The target is the small ribosomal subunit protein bS6 from Candidatus Shapirobacteria, or possibly one domain of it: MNSKIMYEVTVVFVPKTEEKTTEMVFSKLETLLIVANLEKKDHLGLKELSYSMKGNKKGDFWMLTVVSDKTLKLNEVNLFLNREPSVIRYLVIKK

The starting design was a 65-residue minibinder: GEEEEEFGEIIEFSEDSSPEEMARFIAALMRLFGGISESQARRIARAYRKFKKKSLFEVLKEFFQ

Here is the predicted structure of the unmutated complex.
Amino acid sequence: MNSKIMYEVTVVFVPKTEEKTTEMVFSKLETLLIVANLEKKDHLGLKELSYSMKGNKKGDFWMLTVVSDKTLKLNEVNLFLNREPSVIRYLVIKK
Amino acid sequence: GEEEEEFGEIIEFSEDSSPEEMARFIAALMRLFGGISESQARRIARAYRKFKKKSLFEVLKEFFQ
């Protein structure tokens, strides 16, 4: 049986976040996910939020595919994303 | 004072998801995206569950275009 575990992580940035800032966030996530592989980074683009967050009615949506041999401990990821000024929301789906 | 209140959430969702897990995923989509109805979110969730090889990005891309 295949033991790989798939996670899909949606990260929503404030509009007009620079590309180098988003790449820094993704690089930090890769570091925090030491037993996993960040397989894909897909840019969905600017979309309306269900409610205004941090003064923003829209967010810049990115969707990441993370593959792991083991269940991830997401504590440090949660702390990092909650503290990152450029990130207004995120969603983690474990498949 | 540490705030554990996060701007994110973690859910489990797979082809074997229960009705409760499906409802949770639908709600999560509606909390994230403005302008989508429950019926639209349900369609997205069902497509995502049915096409296990598609990423959520691929499903959403079809929905938004």

The site centred on the target's beta sheet. Binder residues 9 to 13 paired, backbone to backbone, with the target strand carrying Tyr90, Val92 and Lys94. The binder's helices covered a hydrophobic patch formed by target Leu44, Phe61, Met63, Leu91 and Ile93, bordered by the target's charged Glu8, Lys40, Asp42, Arg89 and Lys95. Every structure and binding effect described here was predicted by computer, not measured.

## Mutant 1: F13D/R31E/K52R

Predicted affinity fell with F13D/R31E/K52R. Binder Arg31, in the first helix, had sat near the like charge of target Arg89; glutamate removed that pairing and hydrogen-bonded to target Tyr51. However, binder Glu9 lost its backbone bond to target Tyr90. Asp13 kept the binder's strand pairing at its own position, though removing the aromatic ring may have carried a cost.

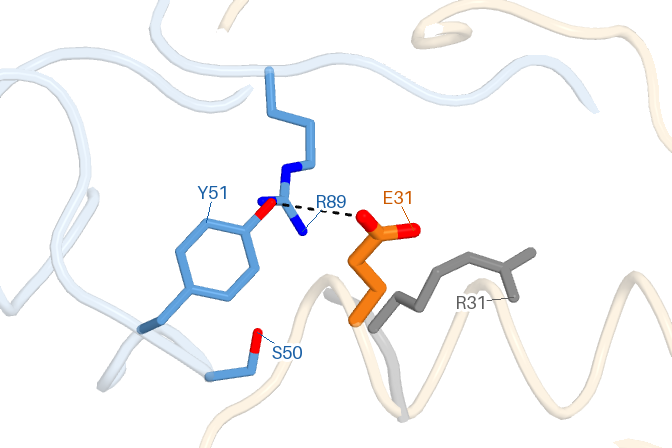
R31E beside target Ser50, Tyr51 and Arg89, with the old side chain in gray, the new in orange and target residues in blue. Only one of the repeated predictions is pictured each time, with dashes for its possible hydrogen bonds; some don't hold up in repeat predictions, and the text doesn't count them.

## Mutant 2: K52E/F57T

K52E/F57T weakened the modelled interaction relative to the starting design, still the running best. In the binder's third helix, Phe57 had rested against target Asp42, Leu44 and Met63. The smaller threonine no longer reached Leu44, and binder Phe33 lost touch with it too. Poorer coverage of the patch is a plausible cause, although the charge reversal at binder position 52 may have contributed.

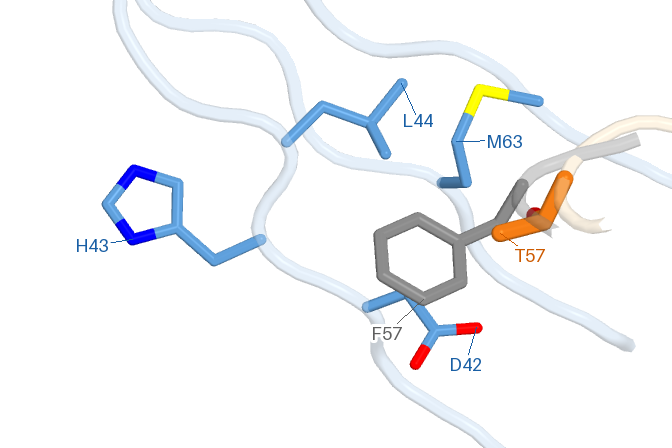
F57T with target Asp42, Leu44 and Met63.

## Mutant 3: E6G/I10L

E6G/I10L left predicted binding essentially unchanged and was not kept. Leucine in the binder's strand met target Leu74 and Val92 just as isoleucine had, while binder Gly6 made a backbone hydrogen bond to target Arg89. The salt bridge from binder Glu58 to target Lys40 disappeared, suggesting that it was not essential.

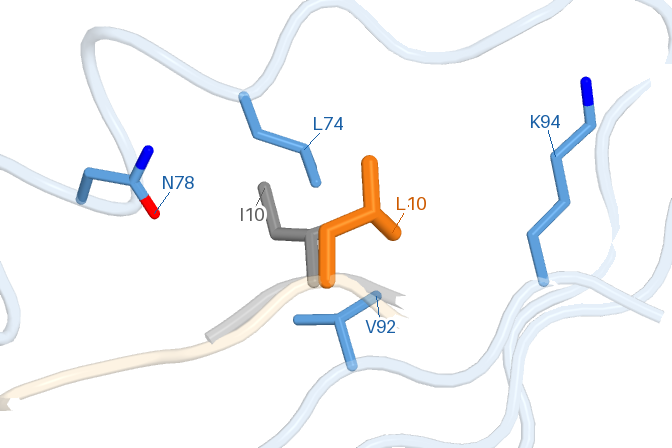
I10L near target Leu74 and Val92.

## Mutant 4: I11E/F33W/K54R

With I11E/F33W/K54R, predicted affinity dropped sharply. Binder Ile11 had lain across target Leu91 and Ile93; glutamate preserved the backbone bonds but gave up that packing. Binder Trp33, despite its size, retained target Phe61 while losing Leu44 and Lys47. A charge beside hydrophobic residues and an ill-fitting ring could both have hurt.

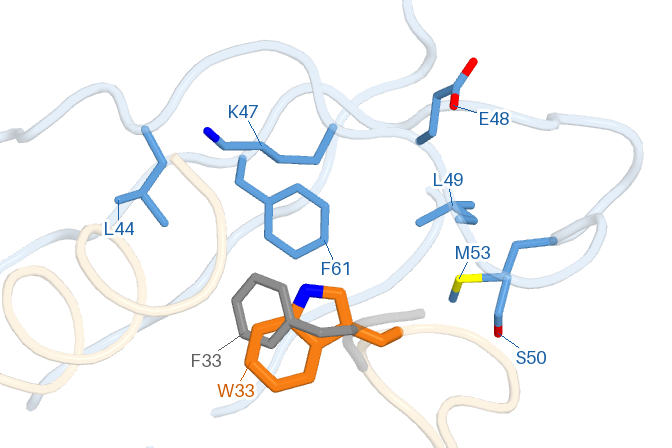
F33W among target Leu44, Lys47 and Phe61.

## Mutant 5: R31E/Y48R/K52R

The R31E/Y48R/K52R mutant was expected to be a weaker binder. Binder Glu31 formed a salt bridge with target Arg89, and binder Arg48 formed another with target Glu8. Yet Arg48, in the second helix, also lost the tyrosine's packing against Glu8 and brought positive charge close to target Lys95. Salt bridges must repay the cost of shedding water, and these may have offered little net gain.

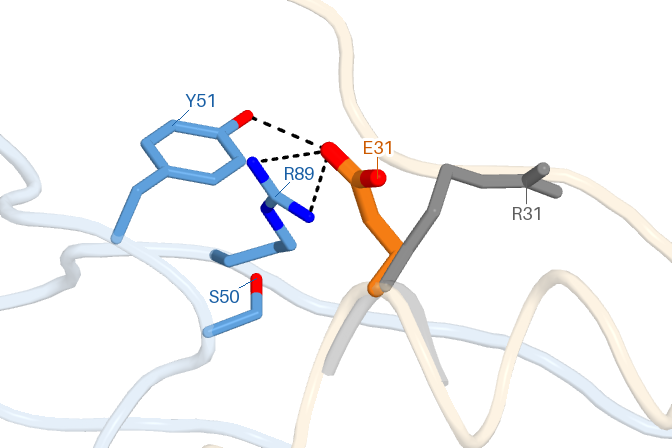
R31E facing target Ser50, Tyr51 and Arg89.

## Mutant 6: S55R/F57W

Predicted binding was reduced by S55R/F57W. Binder Trp57 touched the same target residues as phenylalanine had, while Arg55, in a binder loop, stretched over target Glu8, Thr65 and the similarly charged Lys40. Binder Glu58 lost its bridge to that lysine, and binder Leu60 left target Leu44. The added bulk and charge may have unsettled their neighbours.

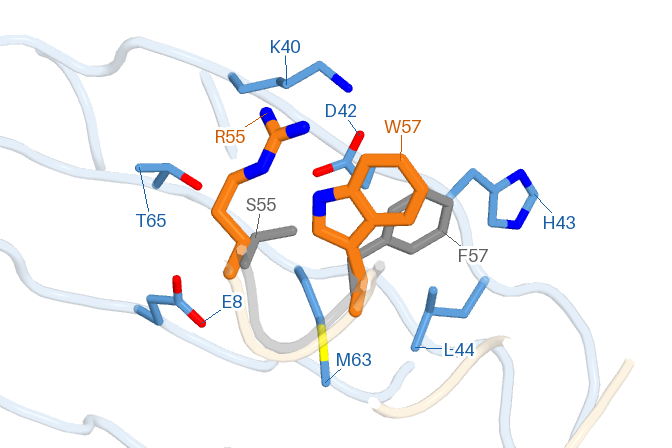
F57W and S55R with target Glu8, Lys40, Asp42, Leu44 and Met63.

## Mutant 7: F13M/F57H

The modelled interaction got weaker with F13M/F57H. Binder His57 hydrogen-bonded to target Asp42 but let go of Met63, while binder Met13 took over from Ile11 against target Ile93. Binder Phe33 and Leu60 both withdrew from target Leu44, so the new polar bond probably did not compensate for the lost hydrophobic contact.

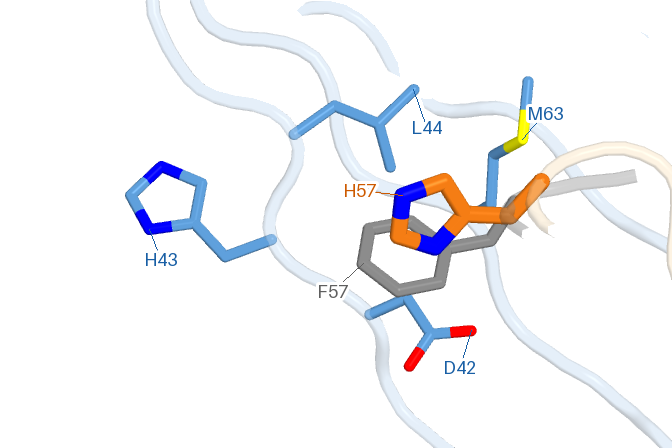
F57H beside target Asp42, Leu44 and Met63.

## Mutant 8: F7N/S37P

Predicted affinity rose with F7N/S37P, which became the running best. In the loop before the binder's strand, Phe7 had leaned on target Lys54. Asparagine kept the existing backbone bonds, added hydrogen bonds to that lysine and the backbone of target Asn82, and nestled against target Ile88 and Tyr90. A compact amide appears well suited to this partly polar corner. Binder Pro37 made no lasting contact, but could have helped by stiffening its loop.

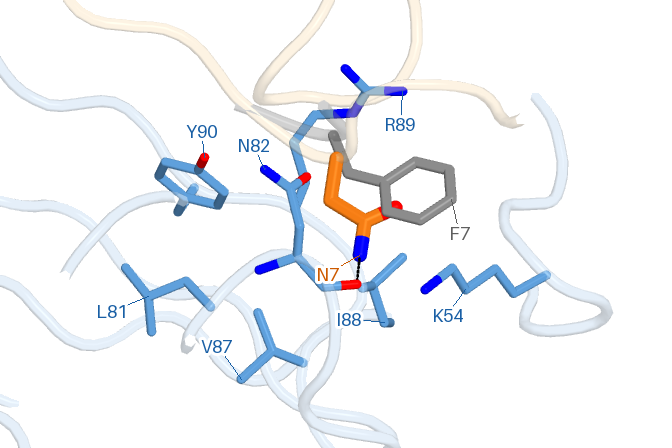
F7N among target Lys54, Asn82, Ile88 and Tyr90.

## Mutant 9: E5T/S17P/S55T

Adding E5T/S17P/S55T strengthened the modelled interaction, and all three replacements joined the running best. Binder Glu5 had made no stable contact, whereas threonine hydrogen-bonded to target Asn82 and Tyr90. Binder Thr55 settled against target Glu8, which serine had only grazed, and binder Pro17 stayed off the interface. The threonines offer the most visible explanation, although no replacement was tested alone.

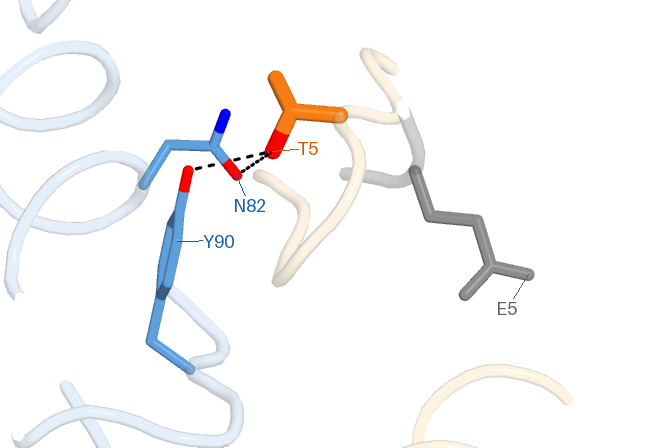
E5T near target Asn82 and Tyr90, with the old binder overlaid on the new pose.

## Mutant 10: E3Q/E12P/F57E

E3Q/E12P/F57E lowered predicted affinity. Binder Glu57 placed a negative charge beside target Asp42 and lost the ring's contact with target Leu44. Binder Pro12 only brushed target Lys94, where glutamate had packed, and binder Gln3 stayed clear. Charge repulsion and proline's poor fit in strands are both reasonable suspects.

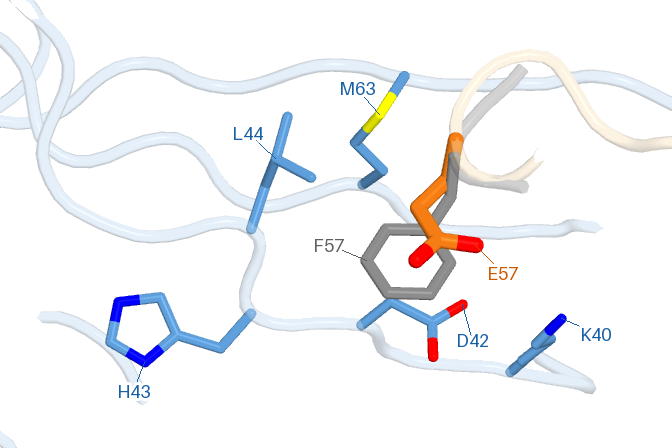
F57E with target Lys40, Asp42, Leu44 and Met63.

## Mutant 11: E9T/R46E

Predicted binding was about the same after E9T/R46E, so the running best stood. Binder Thr9 kept the backbone bond to target Val92 but lost the one to Tyr90, along with the packing against target Leu91. A new backbone bond between binder Phe33 and target Ser50 may have helped offset this. Binder position 46 had no lasting contact either way.

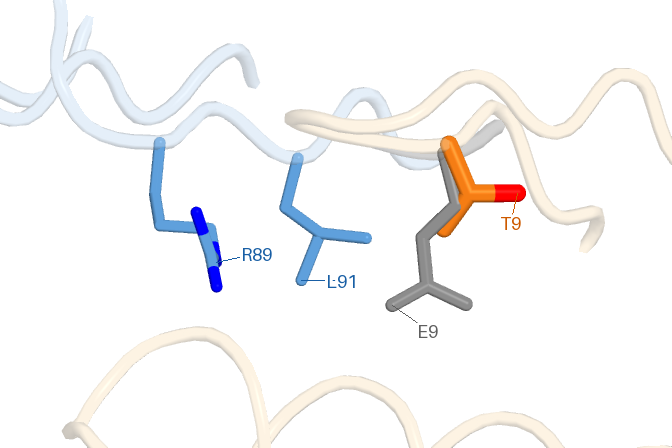
E9T beside target Arg89 and Leu91.

## Mutant 12: F13E/K52R/L56R

F13E/K52R/L56R made the modelled interaction much weaker. Leu56, in the binder's third helix, had rested on target Met63 and bonded through its backbone to target Glu8. Arginine traded these contacts for a salt bridge with Glu8, close to the positive target Lys95. Binder Glu13 bridged to that lysine, but the new ion pairs were apparently poor substitutes for hydrophobic side chains.

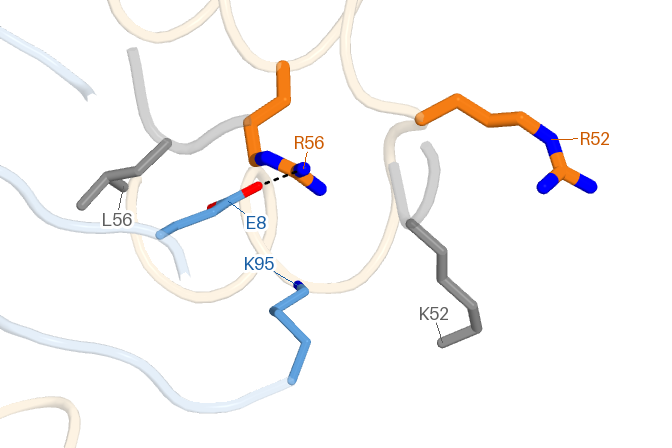
L56R and K52R near target Glu8 and Lys95, with the old binder overlaid on the new pose.

## Mutant 13: R31W/F33Y/Q65T

R31W/F33Y/Q65T reduced predicted binding. Binder Trp31 still lay against target Arg89, binder Tyr33 still met target Leu44 and Phe61, and the binder's terminal Thr65 skimmed target Lys47. These contacts explain little, though nearby binder Gly34 lost its backbone bond to target Tyr51 and binder Leu60 slipped off target Leu44.

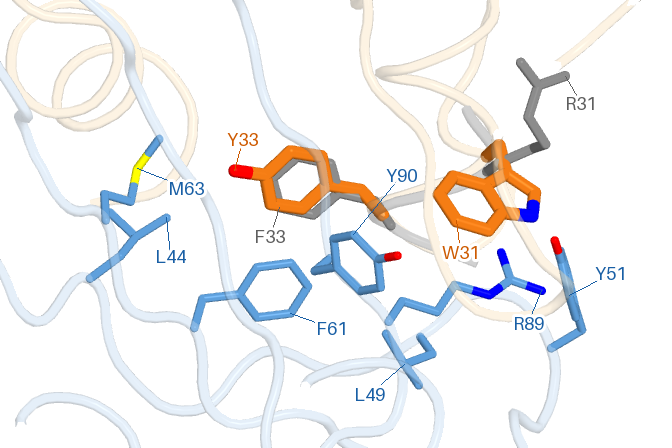
F33Y and R31W with target Leu44, Tyr51, Phe61 and Arg89.

## Mutant 14: N7E/G8A

Predicted affinity fell steeply with N7E/G8A. Binder Glu7 held none of the asparagine's contacts with target Lys54, Asn82, Ile88 and Tyr90. Binder Ala8 gained packing against target Asn78 and Tyr90, but neighbouring Glu9 lost its backbone bond to that tyrosine. This supports an anchoring role for Asn7, although replacing the flexible glycine could itself have displaced the loop.

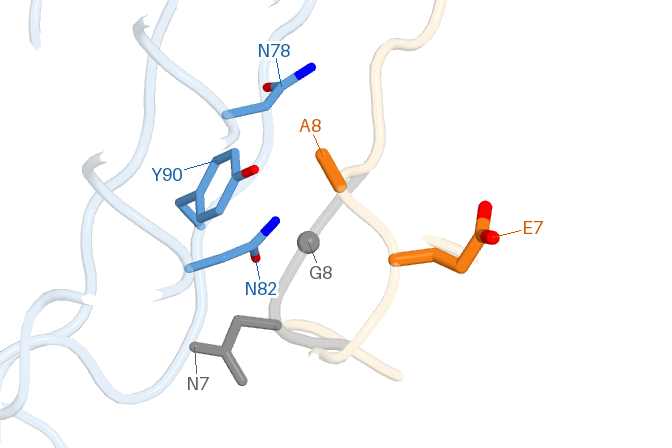
N7E and G8A near target Asn78, Asn82 and Tyr90, with the old binder overlaid on the new pose.

## Mutant 15: G8W/I11Q/L32E

The G8W/I11Q/L32E mutant was expected to be a far weaker binder. It could not be placed reliably on the target, so its contacts are unknown. Binder Leu32 had sat among target Thr10, Phe61, Tyr90 and Leu91, with binder Ile11 also covering Leu91. Making both polar probably undermined the hydrophobic centre, and the bulky tryptophan may have added strain.

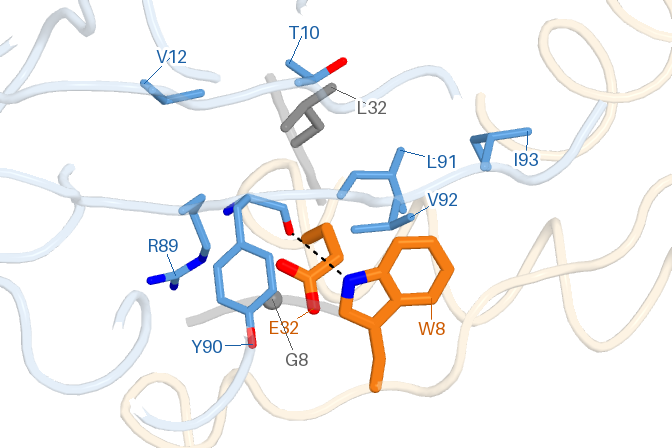
L32E and G8W with target Thr10, Val12, Tyr90 and Leu91.

## Mutant 16: E3D/A28E/L56P

Predicted binding was greatly reduced by E3D/A28E/L56P. Binder Glu28 put a charge against target Leu91, where alanine had been. Binder Pro56 still touched target Met63 but lost the backbone hydrogen bond to target Glu8, consistent with proline having no amide hydrogen to donate. Either could account for the drop, while binder Asp3 remained off the interface.

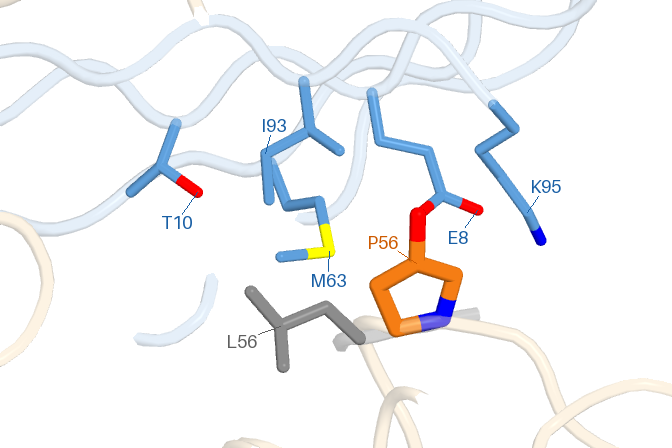
L56P beside target Glu8 and Met63.

## Mutant 17: I11L/S14P

Predicted affinity held roughly steady with I11L/S14P, which was not carried forward. Binder Leu11 preserved both the packing against target Leu91 and Ile93 and the strand's backbone bonds, while binder Pro14 made only glancing contact. Set beside the glutamate and glutamine mutants, this suggests that hydrophobic character mattered more at position 11 than exact branching.

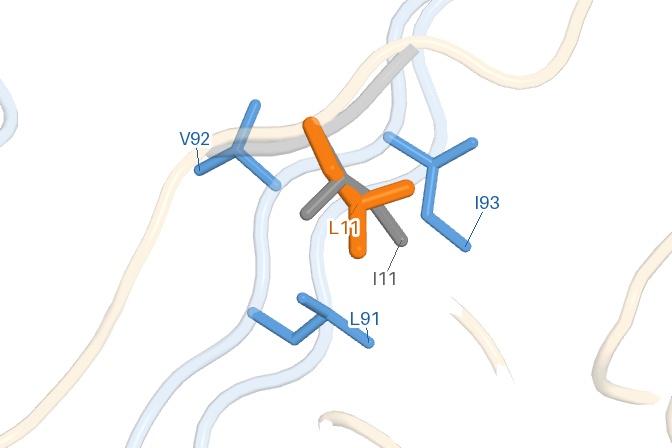
I11L alongside target Leu91, Val92 and Ile93.

## Mutant 18: T5N/E9W/F33M

T5N/E9W/F33M gave a weaker modelled interaction. Binder Asn5 hydrogen-bonded to target Asn78 in place of Asn82 and Tyr90, and binder Trp9 merely reproduced the glutamate's contacts. Binder Met33 lost target Leu44 and scarcely reached Phe61, suggesting that a flexible chain covered this surface less well than a flat ring.

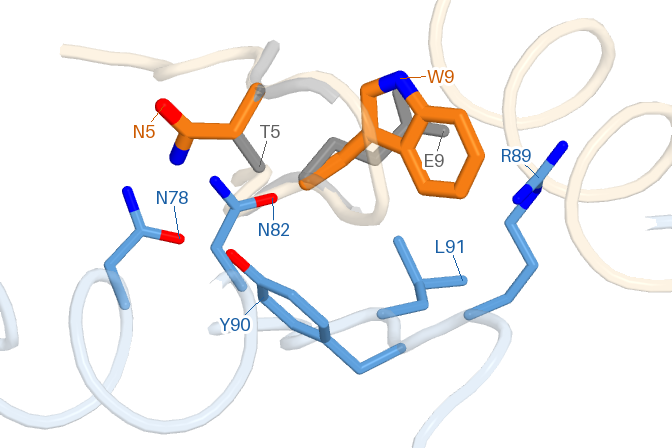
E9W and T5N with target Asn78, Asn82, Tyr90 and Leu91.

## Mutant 19: G8F/F13W

With G8F/F13W, predicted affinity declined. Both rings found partners, binder Phe8 on target Asn78 and binder Trp13 on target Lys95. However, binder Asn7 lost its hydrogen bonds to target Lys54 and Asn82. As in the alanine mutant, a side chain at binder position 8 may have disturbed the adjoining loop.

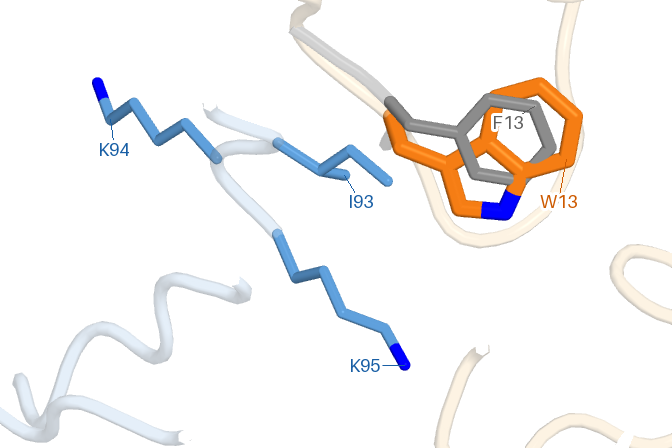
F13W near target Ile93, Lys94 and Lys95.

## What the target wants

The best design overall was mutant 9, carrying E5T/F7N/S17P/S37P/S55T relative to the start. Its interface was modelled with confidence and its predicted binding was greatly improved.

Final sequence: GEEETENGEIIEFSEDPSPEEMARFIAALMRLFGGIPESQARRIARAYRKFKKKTLFEVLKEFFQ

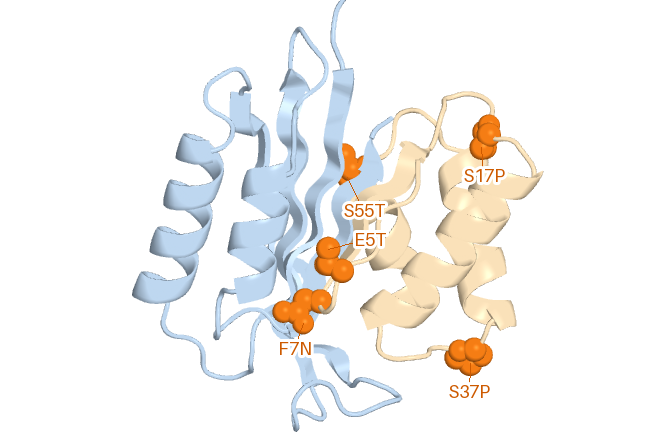
The final complex, with the target in pale blue, the binder in pale orange and side chains that differ from the start as orange spheres.

The predictions favor a binder whose strand, at positions 9 to 13, pairs with target Tyr90, Val92 and Lys94, with isoleucine or leucine at positions 10 and 11. Ahead of that strand, they favor small, neutral hydrogen-bonding residues, Thr5 and Asn7, facing target Asn82 and Tyr90, followed by glycine at binder position 8.

Over the target's hydrophobic patch, the preferred binder kept a small Ala28, aliphatic Leu32, Leu56 and Leu60, and aromatic Phe33 and Phe57, with Tyr48 and Thr55 meeting target Glu8 at the rim. Every mutant that replaced binder Phe13, Phe33 or Phe57 had lower predicted affinity, though each carried other replacements too.

The predictions argue against charged or polar side chains at binder positions 11, 28, 32 and 56, against proline where the backbone donates a hydrogen bond, and against disturbing binder Asn7. They favor keeping the hydrophobic centre covered over trading any of it for new salt bridges.